# Reading the interface of a helical minibinder

The starting design is a 92-residue minibinder that rests its fourth and fifth helices against a mostly helical face of a Post-SET domain-containing protein from Actinomycetota. All structures and binding outcomes here are computed, not measured.

Target: MGTREERIGKNEALFREVNERIREITTYDEDAEFLCECGDATCTEAIHMTLGEYEGLRADPTHFAVIAGHELPDVEQVILQNDRFAVVEKGIGDATKVALETDPRS

Starting binder: DEYRKELRRRLERIFKNENLSKEDQEEFYEIVFLVLDGKIDEAKRRAKKLDKKVKKKPFIRALIAEVFAGPSPEERLERIKEFLDVLESMLQ

Computed backbone of the complex, before any changes:
């Protein structure tokens, strides 16, 4: 139980770190394909986001972007959804703790 | 040199995971060497070209970005090593 939530949080944080690097190389473009941050280590889905959408996502370290249907309703809730992705907010638990502790912007 | 050989060994795992062609692998190495030699303008031009070829290979895109991070060749190399720790964790 706590081990699963910890693994999910760690995976999400690692995917977020990769997306931060993609964001850095994107400074010459308005849009990019970012990794789905759903916590499934085998997920290779990409999300098309504008630079503004990505920066908005990073304003809260408990927020992650996922492909629709990749949400984990027992540990997070959808707070925004469009035709390309959903934004989830981590609830209370070990995954949220990991998300806060590994915030790349703090 | 020894640190270049170690870097190549670690990168090979990422290249295999992303199924990066040998041609593109060599291009990535050349970009790293240009950065370490201070030839930043040429390195950026080649990196932009390589990046277009690897849009579906996010670990490679992320590595390309990391090559230019930091203010000196030594700091860039150290950052690449640290980022490889991140990527290797995602592979296992």
């Amino acid at each position: 139980m706590g081990t699963r939530e910890e693994r999910i949080g760690k995976n999400e944080a690692l995917f977020r770190e990769v997306n931060e690097r993609i964001r850095e190389i994107t400074t010459y473009d308005e849009d990019a394909e970012f990794l789905c941050e759903c916590g499934d280590a085998t997920c290779t889905e990409a999300i098309h986001m504008t630079l503004g959408e990505y920066e908005g996502l990073r304003a809260d370290p408990t927020h992650f972007a996922v492909i629709a249907g990749h949400e984990l309703p027992d540990v997070e809730q959808v707070i925004l959804q469009n035709d390309r992705f959903a934004v989830v907010e981590k609830g209370i638990g070990d995954a949220t703790k990991v998300a806060l502790e590994t915030d790349p912007r703090s | 040199d020894e640190y270049r050989k170690e870097l190549r060994r670690r990168l090979e795992r990422i290249f295999k995971n992303e199924n990066l062609s040998k041609e593109d692998q060599e291009e990535f190495y050349e970009i790293v060497f240009l950065v370490l030699d201070g030839k930043i303008d040429e390195a950026k031009r080649r990196a932009k070209k390589l990046d277009k070829k690897v849009k579906k290979k996010p670990f490679i895109r992320a590595l390309i970005a990391e090559v230019f991070a930091g203010p000196s060749p030594e700091e860039r190399l150290e950052r690449i090593k640290e980022f490889l720790d991140v990527l290797e964790s995602m592979l296992q």

On binder helix 4, P58 meets target L35, F59 meets V18, R61 meets I22, and A62, I64 and A65 cover the area around R21 and I25. On helix 5, F83, V86 and M90 lie along target L14, F15, V18 and R21. Target R21 also forms a salt bridge with binder E66, while sitting near the like-charged binder R79.

Each mutant is built on the template, the best design so far, and compared with it. Edits always refer to the binder.

## Around target V18 and R21

What happens to binding when the binder carries E2F, Y3N and F83G? Predicted binding deteriorates sharply, and no reliable pose emerges. E2 and Y3 make no steady target contact, whereas F83 lies against target V18 and R21, so losing its ring is the likeliest cause.

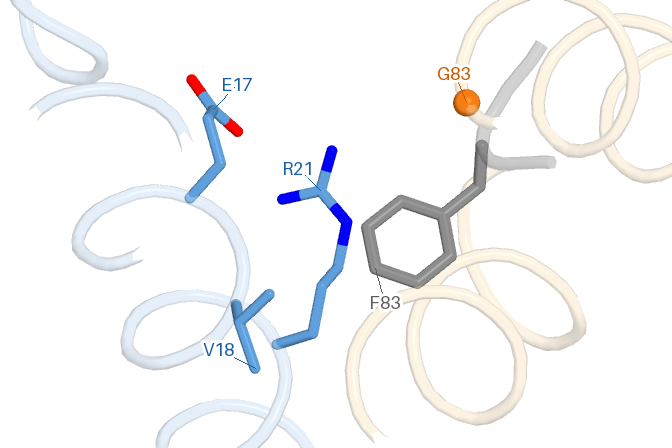
F83G beside target E17, V18 and R21, with the old side chain gray, the new one orange and target residues blue. Each close-up shows one of several predicted models, with close polar atoms joined by dashes; the text follows the consensus of the predictions, so the two can differ.

Do E23K, P58A and A62M disrupt association with the target? Yes, modelled association suffers, and the binder's placement becomes uncertain. E23 has no steady target partner. Alanine may lose proline's fit against target L35, or methionine may crowd target R21.

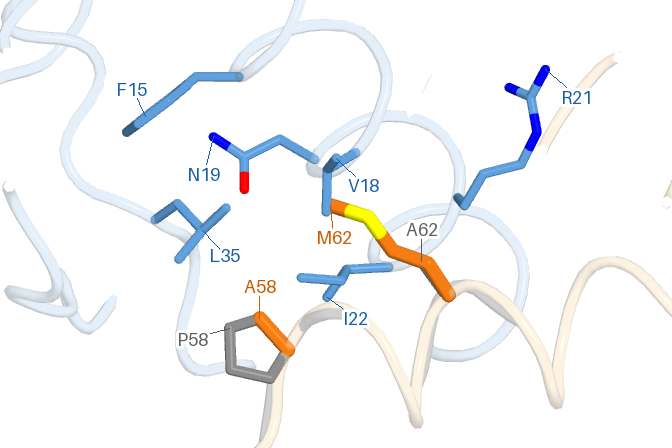
A62M and P58A, laid onto the template's pose, near target V18, R21 and L35.

Does the A62N, A65V, R79M mutant hold the target more tightly? Seemingly not; its predicted grip loosens greatly. R79M removes a positive charge near target R21, but both alanines touching that arginine grow. Crowding is plausible, though there is no dependable pose to check.

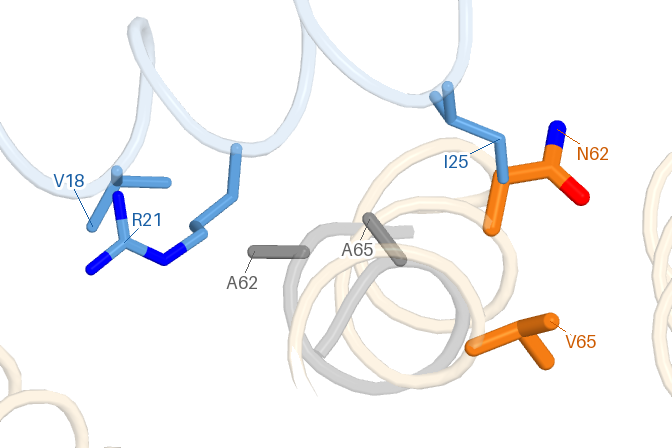
A65V and A62N, laid onto the template's pose, near target V18, R21 and I25.

True or false: P58G, I64M and V86H strengthen binding. False; computed binding gets much weaker, with no settled pose. The original residues touch target L35, I25 and L14, respectively, so separate hydrophobic contacts change together. Glycine may also loosen helix 4.

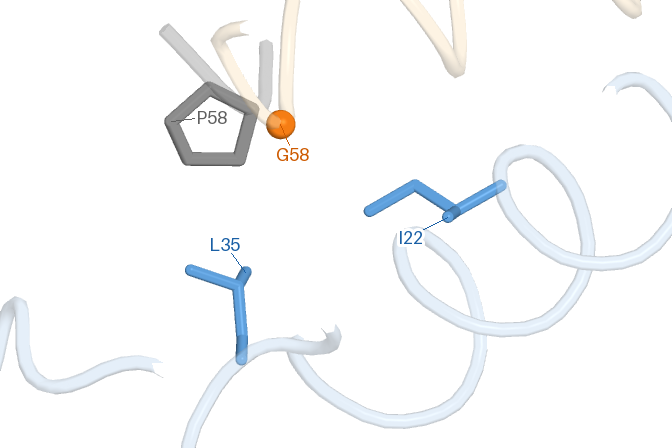
P58G, laid onto the template's pose, near target I22 and L35.

Does the N17H, E66D, F68L mutant bind more tightly than the template? Yes, it is predicted to bind far more tightly, and it becomes the template. The shorter D66 keeps the salt bridge to target R21, although it lies near the like-charged target E24. Binder R79 gains a salt bridge to E24, and L68 newly grazes target I25. Position 17 makes no steady contact before or after. Better charge pairing may explain the gain, but no single edit can be credited.

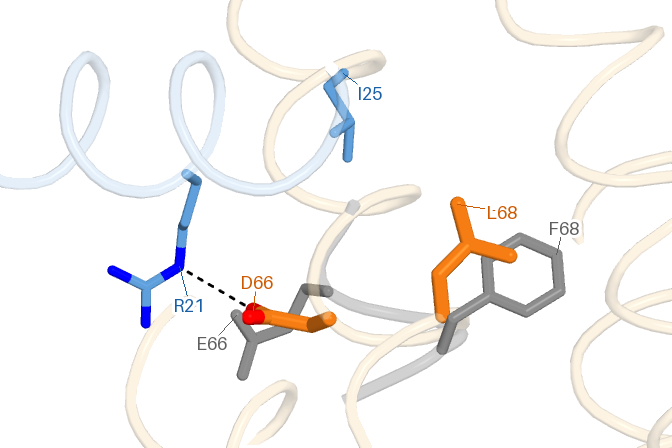
E66D and F68L beside target R21 and I25.

## From target L14 to I25

With Y29F, R61Y and V86F, does the binder become less sticky toward the target? No, it is predicted to become stickier, and these edits join the template. Where valine touches only target L14, F86 reaches A13, L14, E17 and T102. Position 61 trades target I25 for I22, while position 29 remains without a steady partner.

The pose shifts, bringing binder P58 onto target F15 and V18, and F59 onto L14. Binder A62, F83 and M90 lose target R21, V18 and F15, respectively. Broader coverage by the new rings plausibly outweighs those losses.

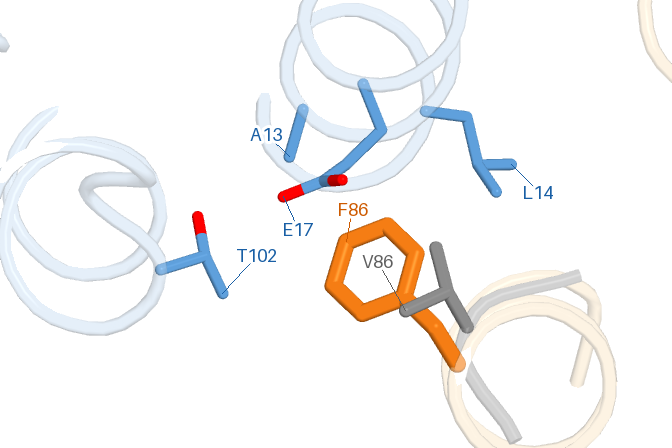
V86F near target A13, L14, E17 and T102, with the old binder laid onto the new pose.

What happens to binding with Y61W, A65L and R79D? It is expected to deteriorate. W61 adds target L35 and L65 adds target I22, but D79 gives up the salt bridge to target E24. Binder P58 also loses target V18 and L35, and F59 loses F15, suggesting that the added bulk displaces neighbouring contacts.

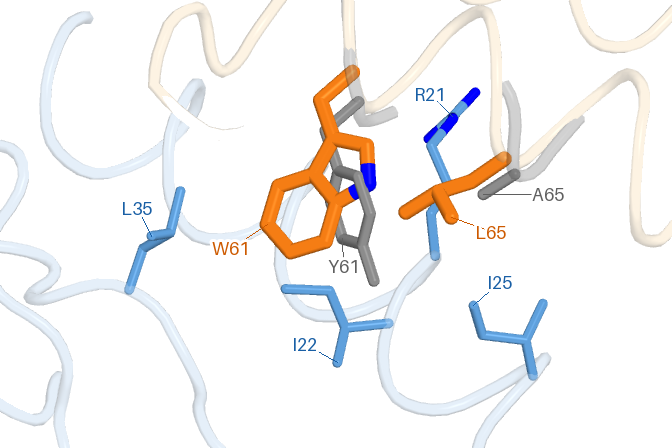
A65L and Y61W beside target R21, I22, I25 and L35.

Do Y61R, A62S and F86I disrupt association? Yes, severely, according to the prediction. R61 touches target I22 and I25, and S62 hydrogen-bonds to the backbone of target V18, but I86 retains only target L14. The pose shifts, and binder P58 and F59 lose their recently gained contacts. The hydrogen bond apparently cannot repay the lost packing.

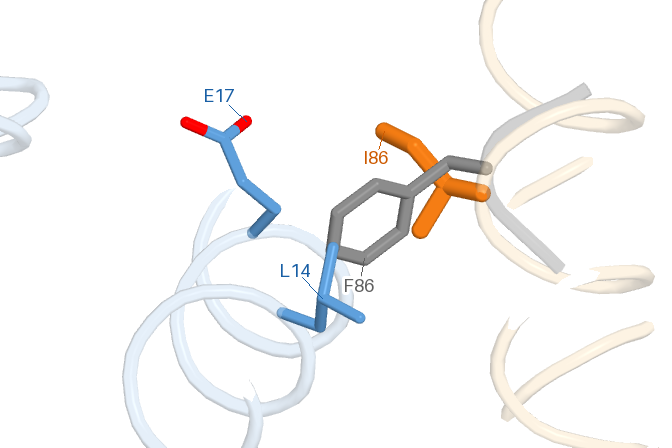
F86I near target L14 and E17, with the old binder laid onto the new pose.

Does the D66S, F83W, F86L mutant hold on more tightly? Seemingly not; its modelled grip is far looser and its position unresolved. Serine cannot keep the salt bridge to target R21, tryptophan may crowd that same residue, and leucine probably covers less than the F86 ring.

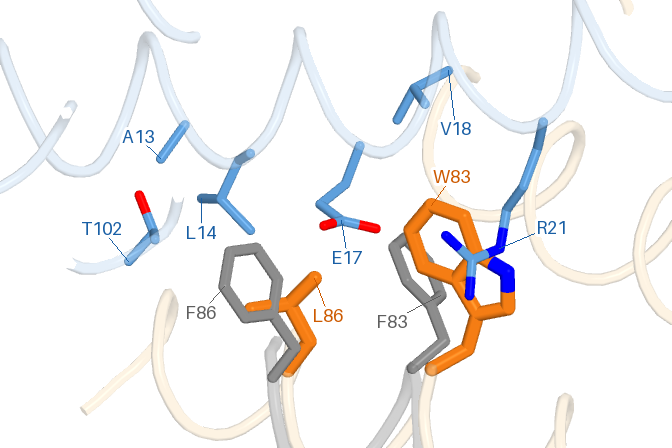
F86L and F83W, laid onto the template's pose, near target L14, E17 and R21.

## Binder helix 5 and its neighbours

True or false: F59Y, M90R and Q92E strengthen binding. False; predicted binding is much weaker, without a trustworthy pose. In the template, F59 and M90 both touch target L14, and the backbones of M90 and Q92 hydrogen-bond to target R7. Adding a hydroxyl and a charge around that leucine may be costly.

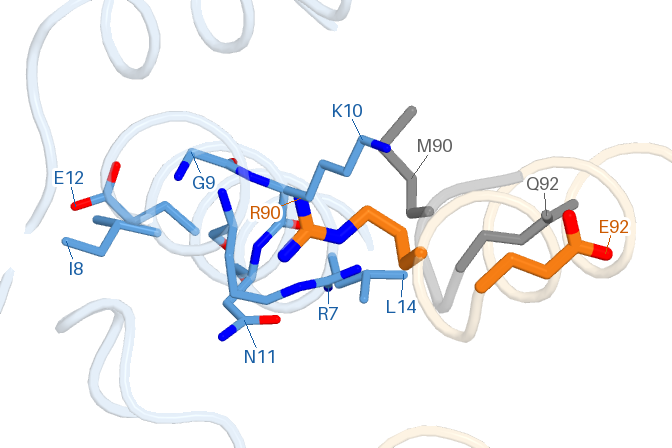
M90R and Q92E, laid onto the template's pose, near target R7, K10 and L14.

Does the F28M, F83S, F86K mutant bind more tightly than the template? No; computed binding is far weaker, and the binder cannot be placed reliably. F28 has no steady target contact, so suspicion falls on losing the rings that cover target R21 and L14.

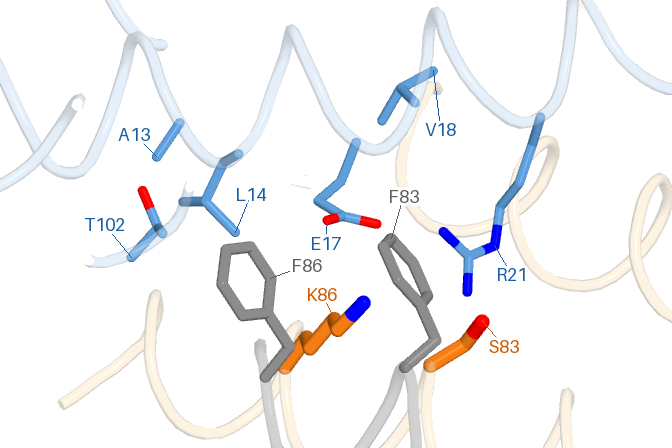
F86K and F83S, laid onto the template's pose, near target L14, E17 and R21.

With P58E, F59T and F83L, does the binder become less sticky? Yes, much less in the prediction, which leaves the pose in doubt. P58 and F59 together cover target L14, F15, V18 and L35, an oily patch probably ill suited to glutamate or the smaller, polar threonine. F83L also removes the ring against target R21.

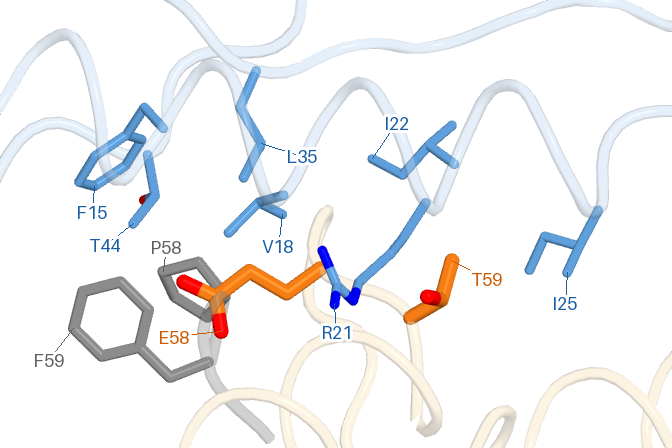
P58E and F59T, laid onto the template's pose, near target F15, V18 and L35.

What happens to binding with D66E, R79Y and S89I? It is predicted to deteriorate greatly, with no clear docking arrangement. Tyrosine cannot form R79's salt bridge to target E24, and lengthening D66 may upset its pairing with target R21. S89 only brushes target K10, so its part is unclear.

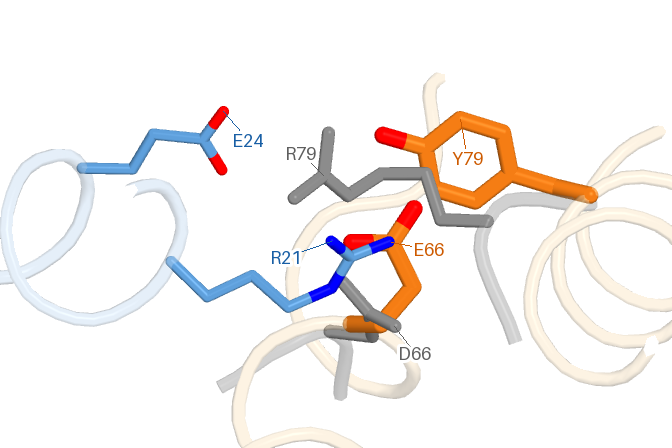
D66E and R79Y, laid onto the template's pose, near target R21 and E24.

Do A62S, F86W and M90E disrupt association? Yes, modelled association is badly disrupted, and no convincing pose remains. Serine adds polarity beside target V18, and glutamate puts charge where methionine meets target K10, L14 and T102. Tryptophan, though aromatic, may be too large for the F86 site.

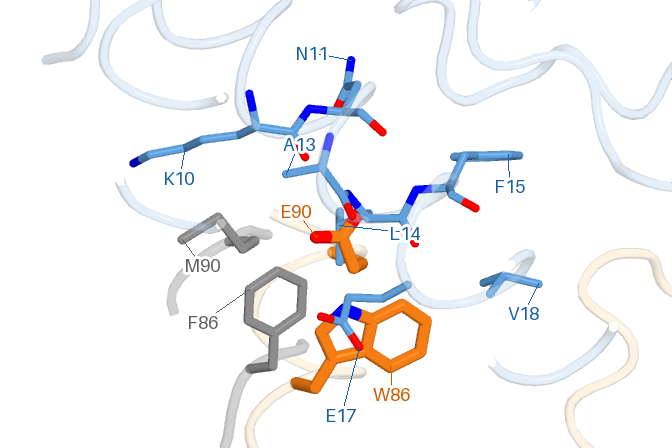
F86W and M90E, laid onto the template's pose, near target K10, L14 and E17.

Does the F86N, M90I, Q92E mutant hold on more tightly? Seemingly not; its computed grip slackens drastically. N86 merely skims target L14, I90 touches target N11 and L14, and both backbone hydrogen bonds to target R7 disappear. Binder F83 gains target L14 and V18, but P58 loses F15 and V18, and L91 loses L14. The end of helix 5 appears less well anchored.

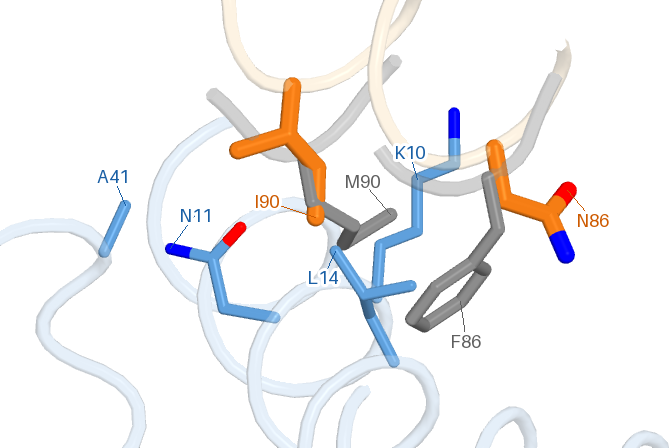
M90I and F86N near target K10, N11 and L14, with the old binder laid onto the new pose.

## Binder F83 and the surrounding surface

True or false: A62G, A65I and F83H strengthen binding. False; predicted binding gets weaker. H83 hydrogen-bonds to target R21 and I65 adds target I22, yet target V18 loses binder P58 and F59 and is scarcely reached by G62. Uncovering that valine may outweigh the additions.

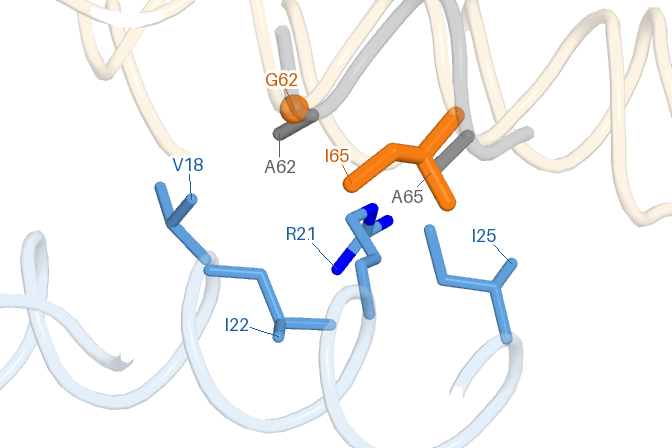
A65I and A62G beside target V18, R21, I22 and I25.

Does the F59M, F83I, F86Q mutant bind more tightly than the template? No; binding is expected to be far weaker, and the pose is uncertain. The replaced rings cover the target helix from A13 to R21, and flexible or branched side chains probably cannot reproduce their broad, flat contact.

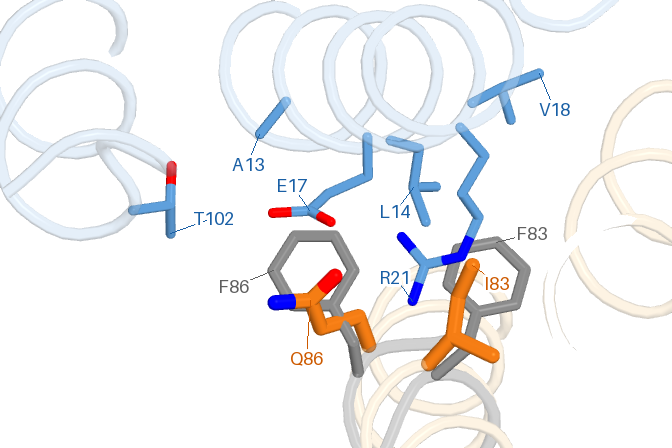
F86Q and F83I, laid onto the template's pose, near target A13, L14 and R21.

With Y61R, F83G and S89K, does the binder become less sticky? Yes, far less, as modelled. In a shifted pose, R61 meets target I25 and hydrogen-bonds to T26, K89 touches target L14, and binder K55 pairs with target E30. However, G83 hardly reaches target R21, binder P58 loses target F15 and V18, and F59 loses L14. Again, new polar contacts seem a poor exchange for hydrophobic packing.

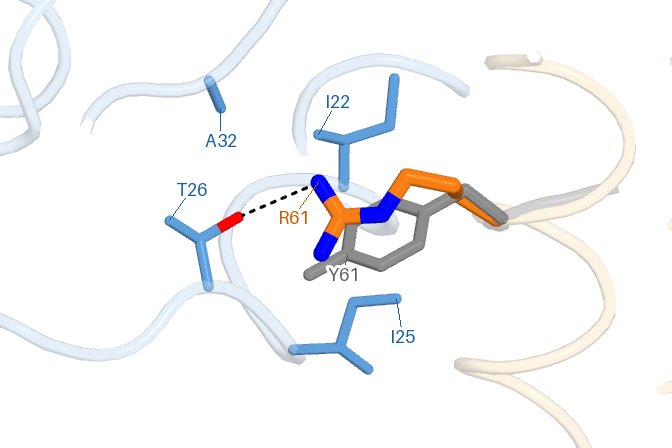
Y61R near target I22, I25 and T26, with the old binder laid onto the new pose.

## The whole interface

The best design carries N17H, E66D and F68L together with Y29F, R61Y and V86F. It is predicted to bind far better than the start, with a confidently modelled interface.

Final binder: DEYRKELRRRLERIFKHENLSKEDQEEFFEIVFLVLDGKIDEAKRRAKKLDKKVKKKPFIYALIADVLAGPSPEERLERIKEFLDFLESMLQ

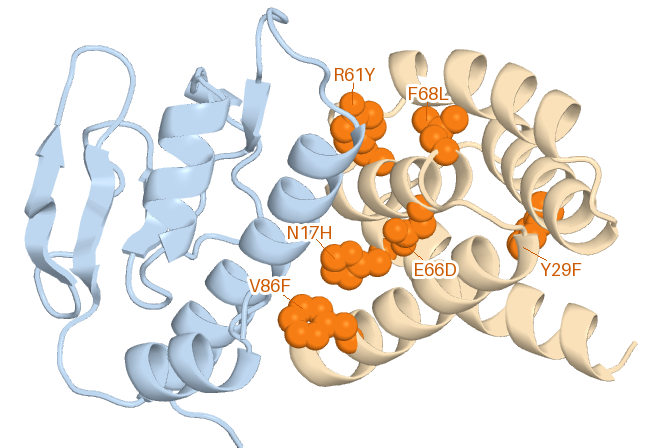
The final complex, with the target pale blue, the binder pale orange and side chains that differ from the start as orange spheres.

Because edits come in groups, preferences at single positions are inferences. The predictions favor hydrophobic cover over target L14, F15 and V18, supplied by binder P58, F59, F86 and M90, with L87 and L91 assisting. They favor F83 against target R21, Y61 against target I22, and small alanines at binder positions 62 and 65. Polar anchors complete the interface: binder D66 pairs with target R21 and binder R79 with target E24, while the binder's C-terminal backbone hydrogen-bonds to target R7 and its K56 to the backbone of target T44.

The predictions disfavor replacing the interface phenylalanines, even with larger aromatics, bringing charge onto the oily patch, enlarging the alanines, or sacrificing either salt bridge. Above all, they favor keeping P58 and F59 seated on the target's hydrophobic patch over adding contacts elsewhere.